# Substitutions in a minibinder against a DnaB-like helicase domain

The target was the DnaB-like helicase N-terminal domain protein of Orientia tsutsugamushi.

Target sequence: MEKDLAKIAPSNIQAEQMILGAILINNRTLYNINEFLLPEHFYEPLHGKIYKSINLIISKGISATVISLKNMLGNEPHLRK

Starting binder: GFKKVTLRIAYKSKEEAEREKRELEKRLRKARERKPNPDVEIRVDGIEYDEENRLYRVIVNIWINIDAQ

Predicted complex (target, then binder):
């Protein structure tokens, strides 16, 4: 039975978008979210890659913004957010 | 304001889900003591069993203040 996957997928995708967006607005929240969330936990693989990129940016002492994320993902048009 | 996000993290076995839930609760408790952040509240609210897919889902509710900056 795979019909419930469609119901779950839209809800998870929206939740994933909201959490990524919130981190970009308030980078300090990443330290709290990192305690439980890994890139492989994301239902949408692109969101997991974005989350990993945000972690890399912040680990280098750089602010994660839409601009710095786009620069990291630059040549990957399907990965742009 | 605060936005609520609910994540459901799937594990194949009950033992794995329970272990991961306990580990998450421990890490979150330590993080609150070490570096409290009023802009984020994270709660592990239990485990749901999905009989159809035979998966155990750890329920994590997250409240994030997106107006804090």
């Amino acid at each position: 039975m795979e019909k419930d996957l469609a119901k779950i997928a839209p809800s998870n995708i929206q939740a994933e978008q909201m959490i990524l967006g919130a981190i970009l607005i308030n980078n300090r929240t990443l330290y709290n979210i990192n305690e439980f969330l890994l890139p492989e936990h994301f239902y949408e693989p692109l969101h997991g890659k974005i989350y990993k990129s945000i972690n890399l940016i912040i680990s280098k002492g750089i602010s994660a913004t839409v601009i710095s994320l786009k620069n990291m993902l630059g040549n990957e048009p399907h990965l742009r957010k | 304001g605060f936005k609520k996000v609910t994540l459901r993290i799937a594990y194949k076995s009950k033992e794995e889900a329970e272990r991961e839930k306990r580990e998450l609760e421990k890490r979150l408790r330590k993080a609150r003591e070490r570096k409290p952040n009023p802009d984020v509240e994270i709660r592990v609210d239990g485990i749901e069993y999905d009989e159809e897919n035979r998966l155990y889902r750890v329920i994590v509710n997250i409240w994030i203040n997106i107006d804090a900056q």

Nothing was measured at the bench: all structures and effects on binding were computed predictions.

## Design 1: E52Y

Glu52 lay in a binder loop, with no lasting contact with the target. With tyrosine there, predicted affinity was higher, and this design became the parent, the sequence on which further substitutions were made.

Tyr52 made no lasting contact either, but the binder shifted. Its Arg27 reached target Leu38, its Val40 met target Ile33, and its Asn37 moved a hydrogen bond from target Asn32 to the backbone of target Arg28. Binder Ile62 and Ile66 left target Phe36 and Ala22, respectively. The new placement may account for the gain, though the contacts did not explain how tyrosine caused it.

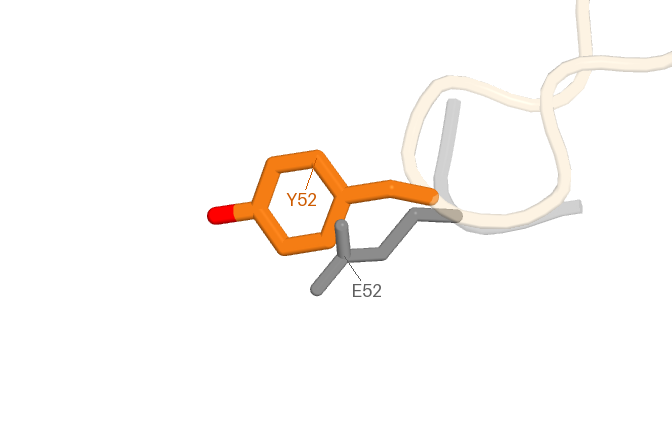
E52Y, with the old binder laid onto the new pose, the old side chain gray and the new one orange; target residues, blue in other close-ups, are too distant to appear. Throughout, dashed lines are the polar contacts of just the one model drawn; the text counts only contacts that most of the models share.

## Design 2: N37D

The binder's loop residue Asn37 hydrogen-bonded to the backbone of target Arg28 and rested against target Asn32. With aspartate, the modelled interface deteriorated sharply, and no reliable binding arrangement emerged. Aspartate has nearly the shape of asparagine but is charged and lacks its side-chain hydrogen-bond donor, which the target backbone probably needed.

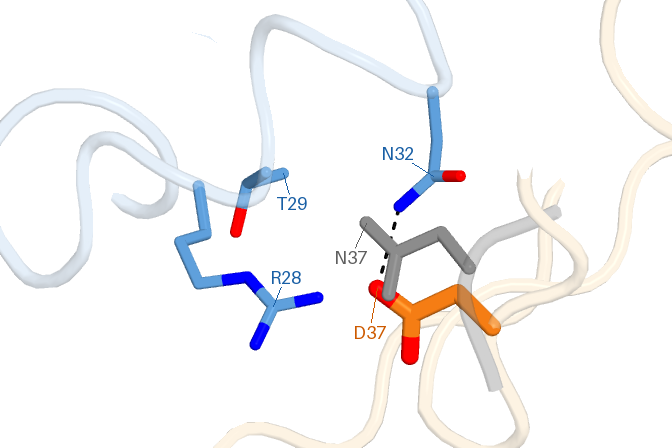
N37D beside target Arg28, Thr29 and Asn32.

## Design 3: N37Y

Tyrosine next replaced binder Asn37, putting a ring where the amide had met target Arg28 and Asn32. This design was predicted to bind more weakly than the parent. Tyr37 still lay against target Asn32, but the backbone hydrogen bond was gone, the likely cost. Binder Ala31 also left target Glu35, and binder Ile64 traded target Thr29 for Ile19.

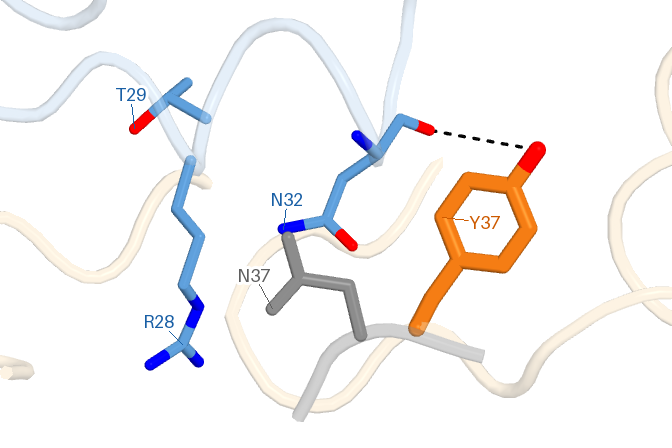
N37Y with target Arg28, Thr29 and Asn32.

## Design 4: I9A

Ile9, on the binder's first strand, leaned against target His41. Shortening it to alanine left predicted affinity much lower. The binder could no longer be placed with confidence, suggesting that a methyl group was too small to support this part of the interface.

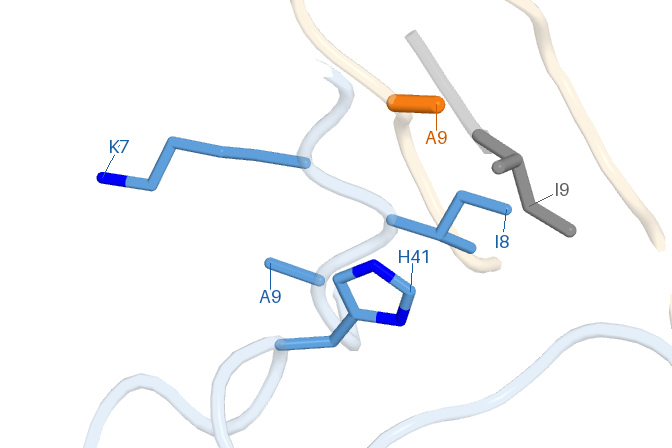
I9A among target Lys7, Ile8, Ala9 and His41.

## Design 5: R27P

Proline replaced Arg27, which extended from the binder's helix to target Phe36 and Leu38. The design was predicted to bind far more weakly, with no dependable position on the target. Proline lacks the backbone NH that a helix uses for hydrogen bonding, so it may have distorted the helix as well as removing arginine's reach.

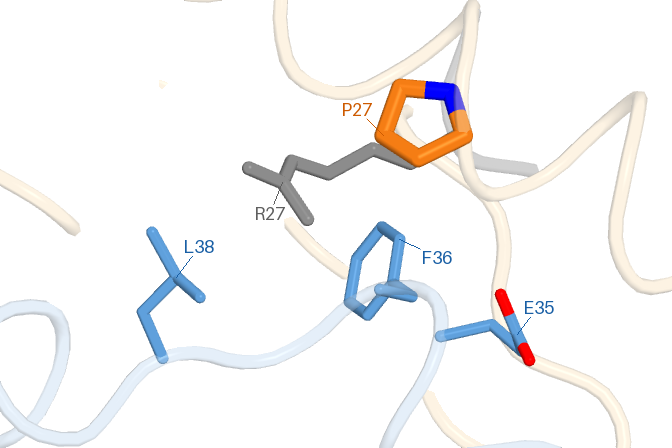
R27P laid onto the parent's pose, with target Glu35, Phe36 and Leu38.

## Design 6: L24F

Leu24, in the same binder helix, touched target Phe36. Changing it to phenylalanine left predicted affinity about the same, and the parent was kept. The ring contacted target His41 as well as Phe36, but binder Arg34 lost its salt bridge to target Glu35. The gain and loss may have cancelled.

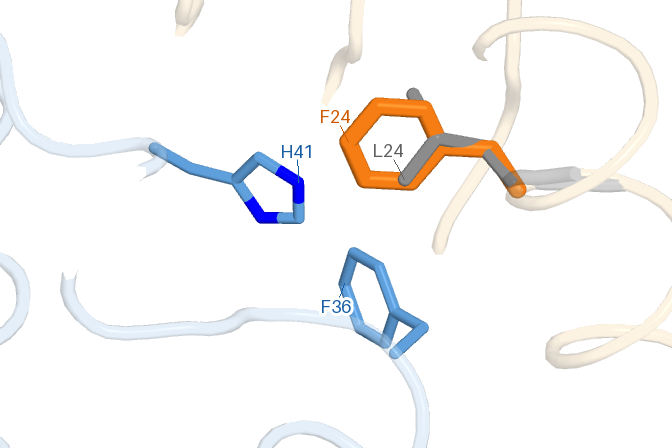
L24F beside target Phe36 and His41.

## Design 7: P36H

Histidine replaced binder Pro36, a loop residue that only grazed target Asn32. The modelled interface was essentially unchanged, and the substitution was not carried forward. His36 made the same faint contact, so neither side chain seemed to contribute much.

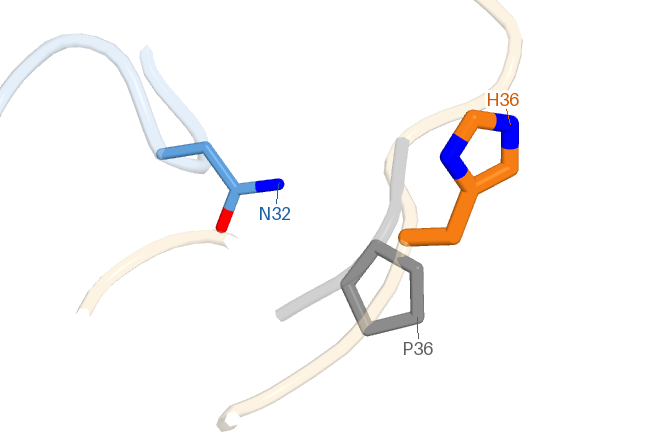
P36H near target Asn32.

## Design 8: N37K

Binder Asn37, with its bond to the backbone of target Arg28 and its contact with target Asn32, was changed to lysine. Predicted affinity was lower. Lys37 found no stable partner, while binder Ala31 and Ile64 lost target Glu35 and Thr29, respectively. Lysine can donate hydrogen bonds, but its amine probably sat on too long and flexible a chain to replace the amide.

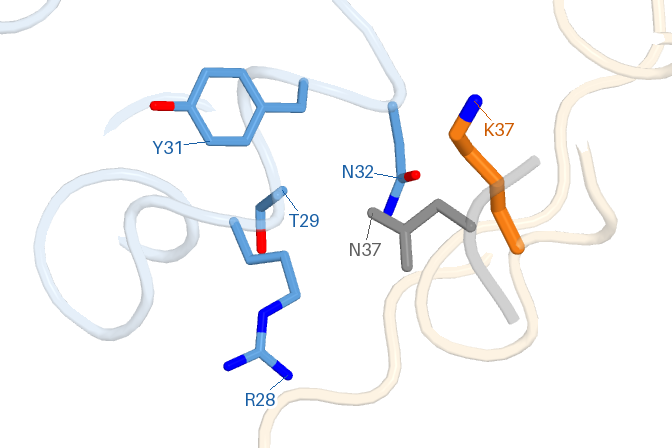
N37K with target Arg28, Thr29, Tyr31 and Asn32.

## Design 9: V5A

Val5, on the binder's first strand, sat against target Ala15, Met18 and Ile19. The alanine version was predicted to bind more tightly and became the parent, now carrying E52Y and V5A. Ala5 kept target Ala15 and Ile19, while binder Ile64 gained target Met18 and Ile19. A smaller side chain probably let the binder's sheet settle more closely against this target helix.

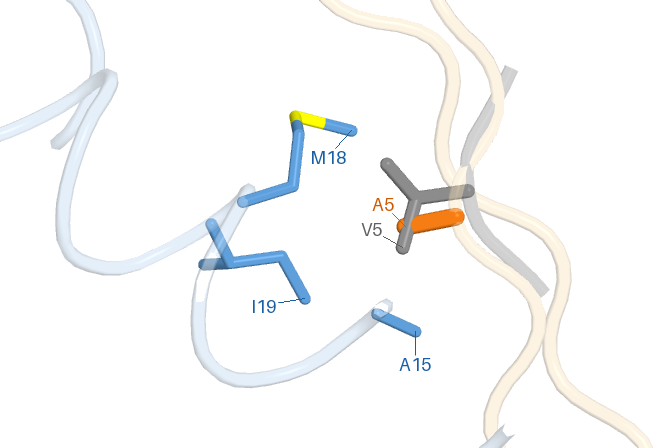
V5A facing target Ala15, Met18 and Ile19.

## Design 10: R27L

Leucine replaced the binder's helical Arg27, which still lay against target Phe36 and Leu38. The modelled interface deteriorated greatly. Leu27 only brushed target Glu35, and binder Leu28 and Val40 lost target Phe36 and Ile33, respectively. Binder Asn37 switched its hydrogen bond from target Arg28 to Asn32. Since leucine suits helices, this result and R27P together pointed to a need for arginine's long, polar-tipped side chain.

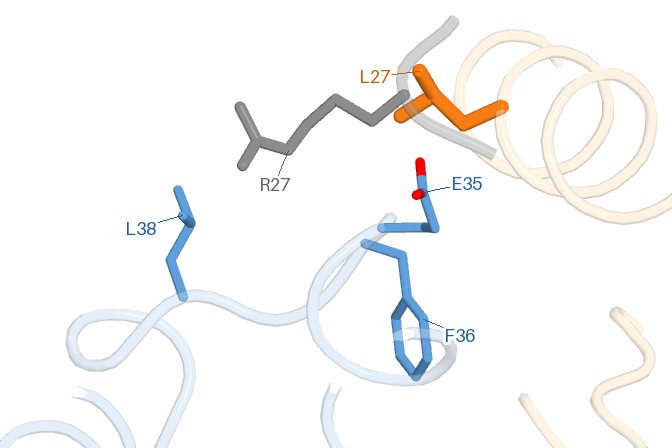
R27L with target Glu35, Phe36 and Leu38.

## Design 11: A31F

Ala31, in the binder's helix, made light contact with target Asn32 and Glu35. Phenylalanine there gave much lower predicted affinity. The ring lay against target Asn32, while farther away binder Ile64 lost target Met18 and binder Ile66 gained target Ala22. The added bulk may have tilted the binder out of a close fit.

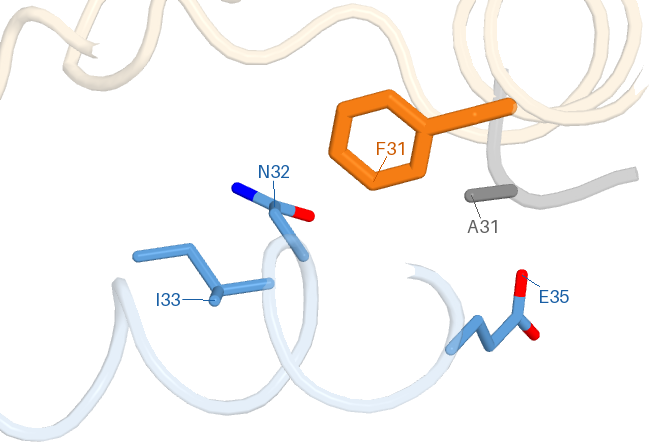
A31F beside target Asn32, Ile33 and Glu35.

## Design 12: L24E

Binder Leu24, resting against target Phe36, was changed to glutamate. This design was predicted to bind far more weakly. Glu24 kept that contact and added a hydrogen bond to target His41, but binder Val44 and Val60 lost target Phe36, and binder Arg27 lost target Leu38. Burying a charge means stripping away its water, a cost the new bond probably could not repay. The tolerance for nonpolar phenylalanine here fitted that reading.

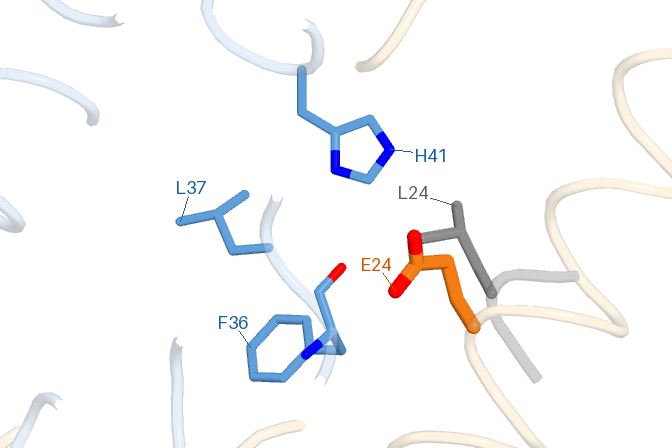
L24E with target Phe36, Leu37 and His41.

## Design 13: K35E

The binder's loop residue Lys35 lay along target Tyr31, formed a salt bridge with target Glu35, and bonded through its backbone to target Asn32. When glutamate reversed its charge, predicted affinity was far lower. The new residue merely skimmed target Asn32, probably repelled by the target's Glu35. Binder Arg27, Asn37 and Val40 also lost their respective contacts with target Leu38, Arg28 and Ile33.

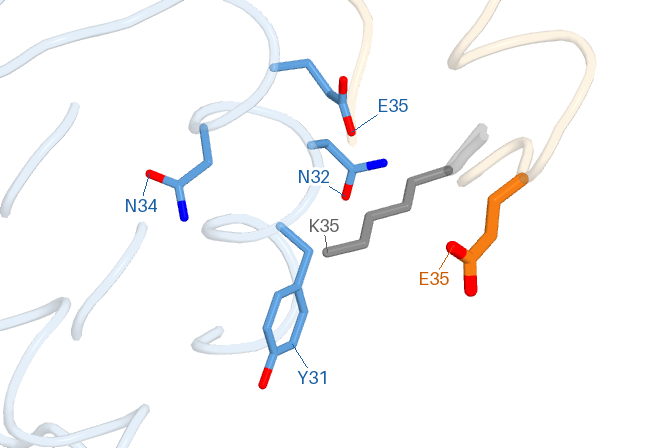
K35E among target Tyr31, Asn32, Asn34 and Glu35.

## Design 14: K35H

Histidine was then tried in place of binder Lys35, the partner of target Tyr31, Asn32 and Glu35. The modelled interface deteriorated severely. His35 preserved the contact with target Tyr31 and the backbone bond to target Asn32, but made no salt bridge, and the losses elsewhere matched those of K35E. Histidine is shorter and mostly neutral, so both results suggested that the site needed a positive charge within reach of target Glu35.

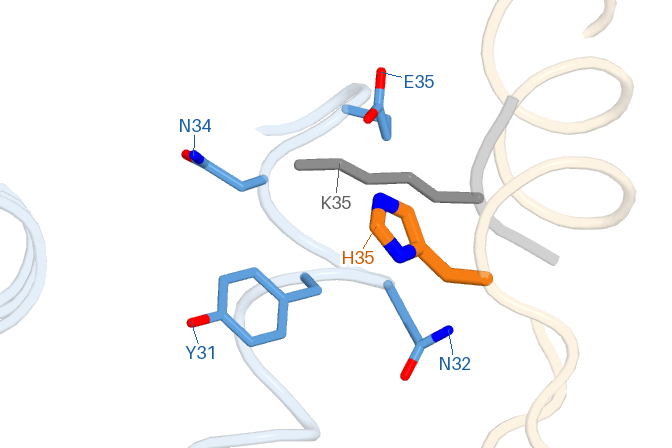
K35H among target Tyr31, Asn32, Asn34 and Glu35.

## Design 15: T6W

Thr6, on the binder's first strand, lightly touched target Ser11, Asn12 and Ala15. With tryptophan, the design was predicted to bind much more weakly. Trp6 made the same marginal contacts, which left the result unexplained.

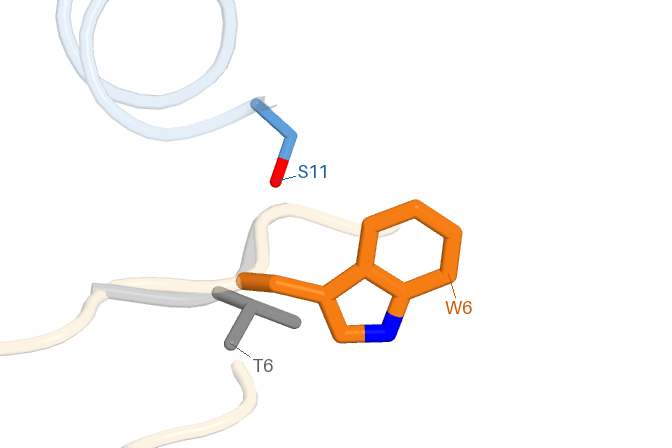
T6W near target Ser11.

## Design 16: R32M

Methionine replaced Arg32, a binder helix residue that just reached target Asn32. Predicted affinity was lower than the parent's. Met32 had no persistent target contact, binder Leu28 and Val40 lost target Phe36 and Ile33, and binder Asn37 moved its bond from target Arg28 to Asn32. The effect was probably indirect, and a new hydrogen bond from binder Asp39 to target Asn26 apparently did not compensate.

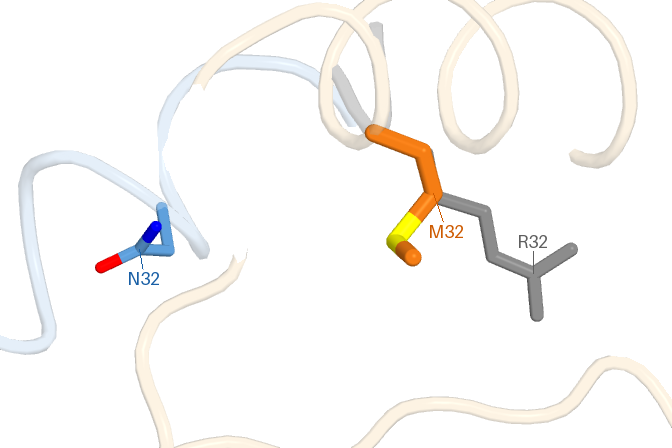
R32M near target Asn32.

## Design 17: K4F

Lys4, on the binder's first strand, made glancing contact with target Met18. Substituting phenylalanine caused the modelled interface to deteriorate sharply. The ring engaged target Met18 no better, while binder Leu7 and Ile64 lost target Leu37 and Ile19, respectively. The substitution may have disturbed how the sheet sat on the target.

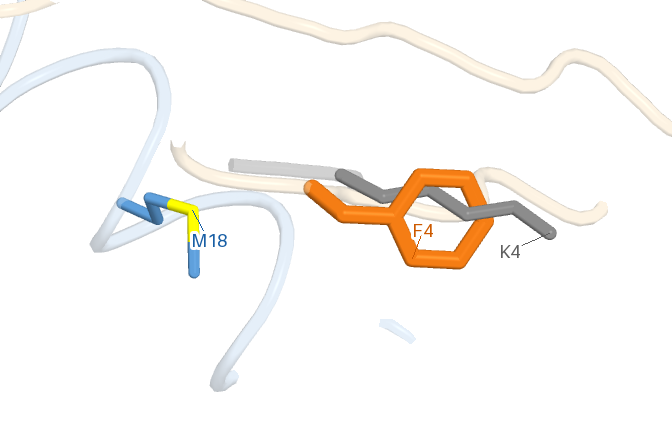
K4F beside target Met18.

## Design 18: N37F

In this parent, binder Asn37 hydrogen-bonded to the backbones of target Arg28 and Tyr31 and nestled against target Tyr31 and Asn32. The phenylalanine version was predicted to bind more weakly. Phe37 retained only the contact with target Asn32, and binder Lys35 lost its backbone bond to that residue. As with aspartate, tyrosine and lysine, the likely problem was the absence of a compact amide to bond with the target backbone.

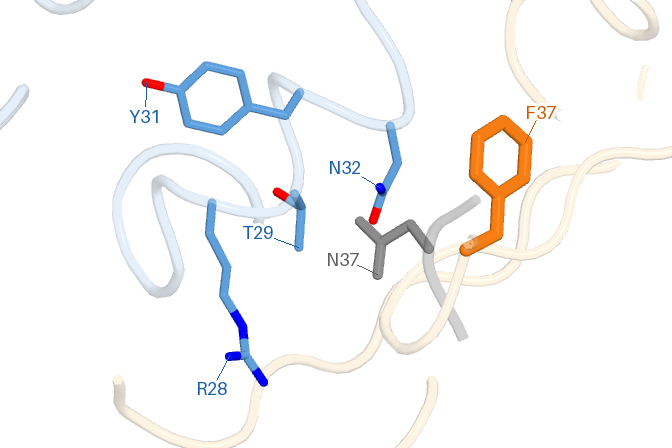
N37F with target Arg28, Thr29, Tyr31 and Asn32.

## Design 19: L28A

Leu28, in the binder's helix, touched target Phe36. With alanine in its place, the modelled interface improved, and the substitution was kept. Ala28 still reached target Phe36, binder Leu24 gained target His41, and target Asn32 gained a contact with binder Val40 and a hydrogen bond to the backbone of binder Ala31. Binder Leu7 and Asn37 lost contact with target Leu37 and Asn32, respectively. Removing bulk probably allowed the helix to approach more closely.

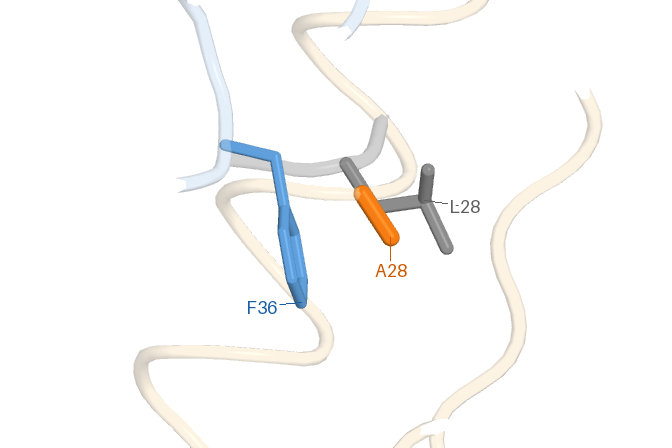
L28A beside target Phe36.

## E52Y, V5A and L28A together

The best design carried E52Y, V5A and L28A. It was predicted to bind far more tightly than the starting binder, and its interface was modelled with confidence.

Final binder: GFKKATLRIAYKSKEEAEREKRELEKRARKARERKPNPDVEIRVDGIEYDEYNRLYRVIVNIWINIDAQ

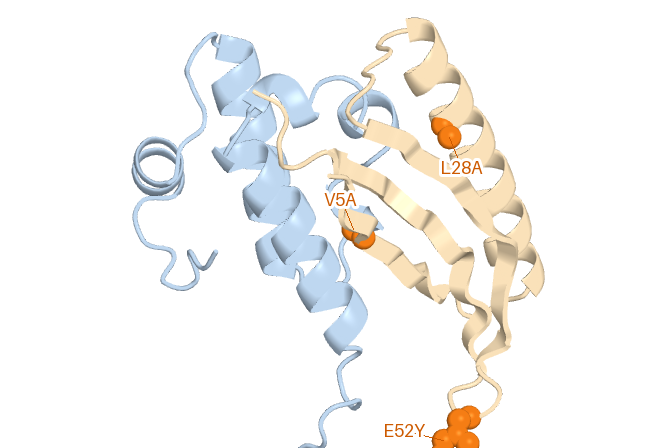
The final complex, with the target pale blue, the binder pale orange and the side chains from E52Y, V5A and L28A as orange spheres.

## What the predictions favored for this target

The predictions favored a close, nonpolar fit around target Phe36 and His41, supplied by binder Ile9, Leu24, Ala28, Ile42, Val44 and Val60. Binder position 9 needed more than alanine, and position 24 accepted leucine or phenylalanine but not glutamate. Binder Ala5, Leu7 and Ile64 covered another nonpolar patch around target Ala15, Met18 and Ile19. Alanine was preferred to the larger residues compared at binder positions 5, 28 and 31, probably because it let neighboring residues engage.

Along the target stretch from Arg28 to Leu38, the predictions favored specific polar side chains on the binder: a long arginine at 27 to reach Leu38 and the backbone of Glu35 and Phe36, a positive lysine at 35 to pair with Glu35, and an asparagine at 37 to bond with the backbone of Arg28 and Tyr31. Every replacement tried at these positions lowered predicted affinity.

Other binder changes to avoid were proline at helix position 27, phenylalanine at 4, tryptophan at 6 and methionine at 32. Like the favored Tyr52, the last three showed that a residue with little or no target contact could still alter predicted binding.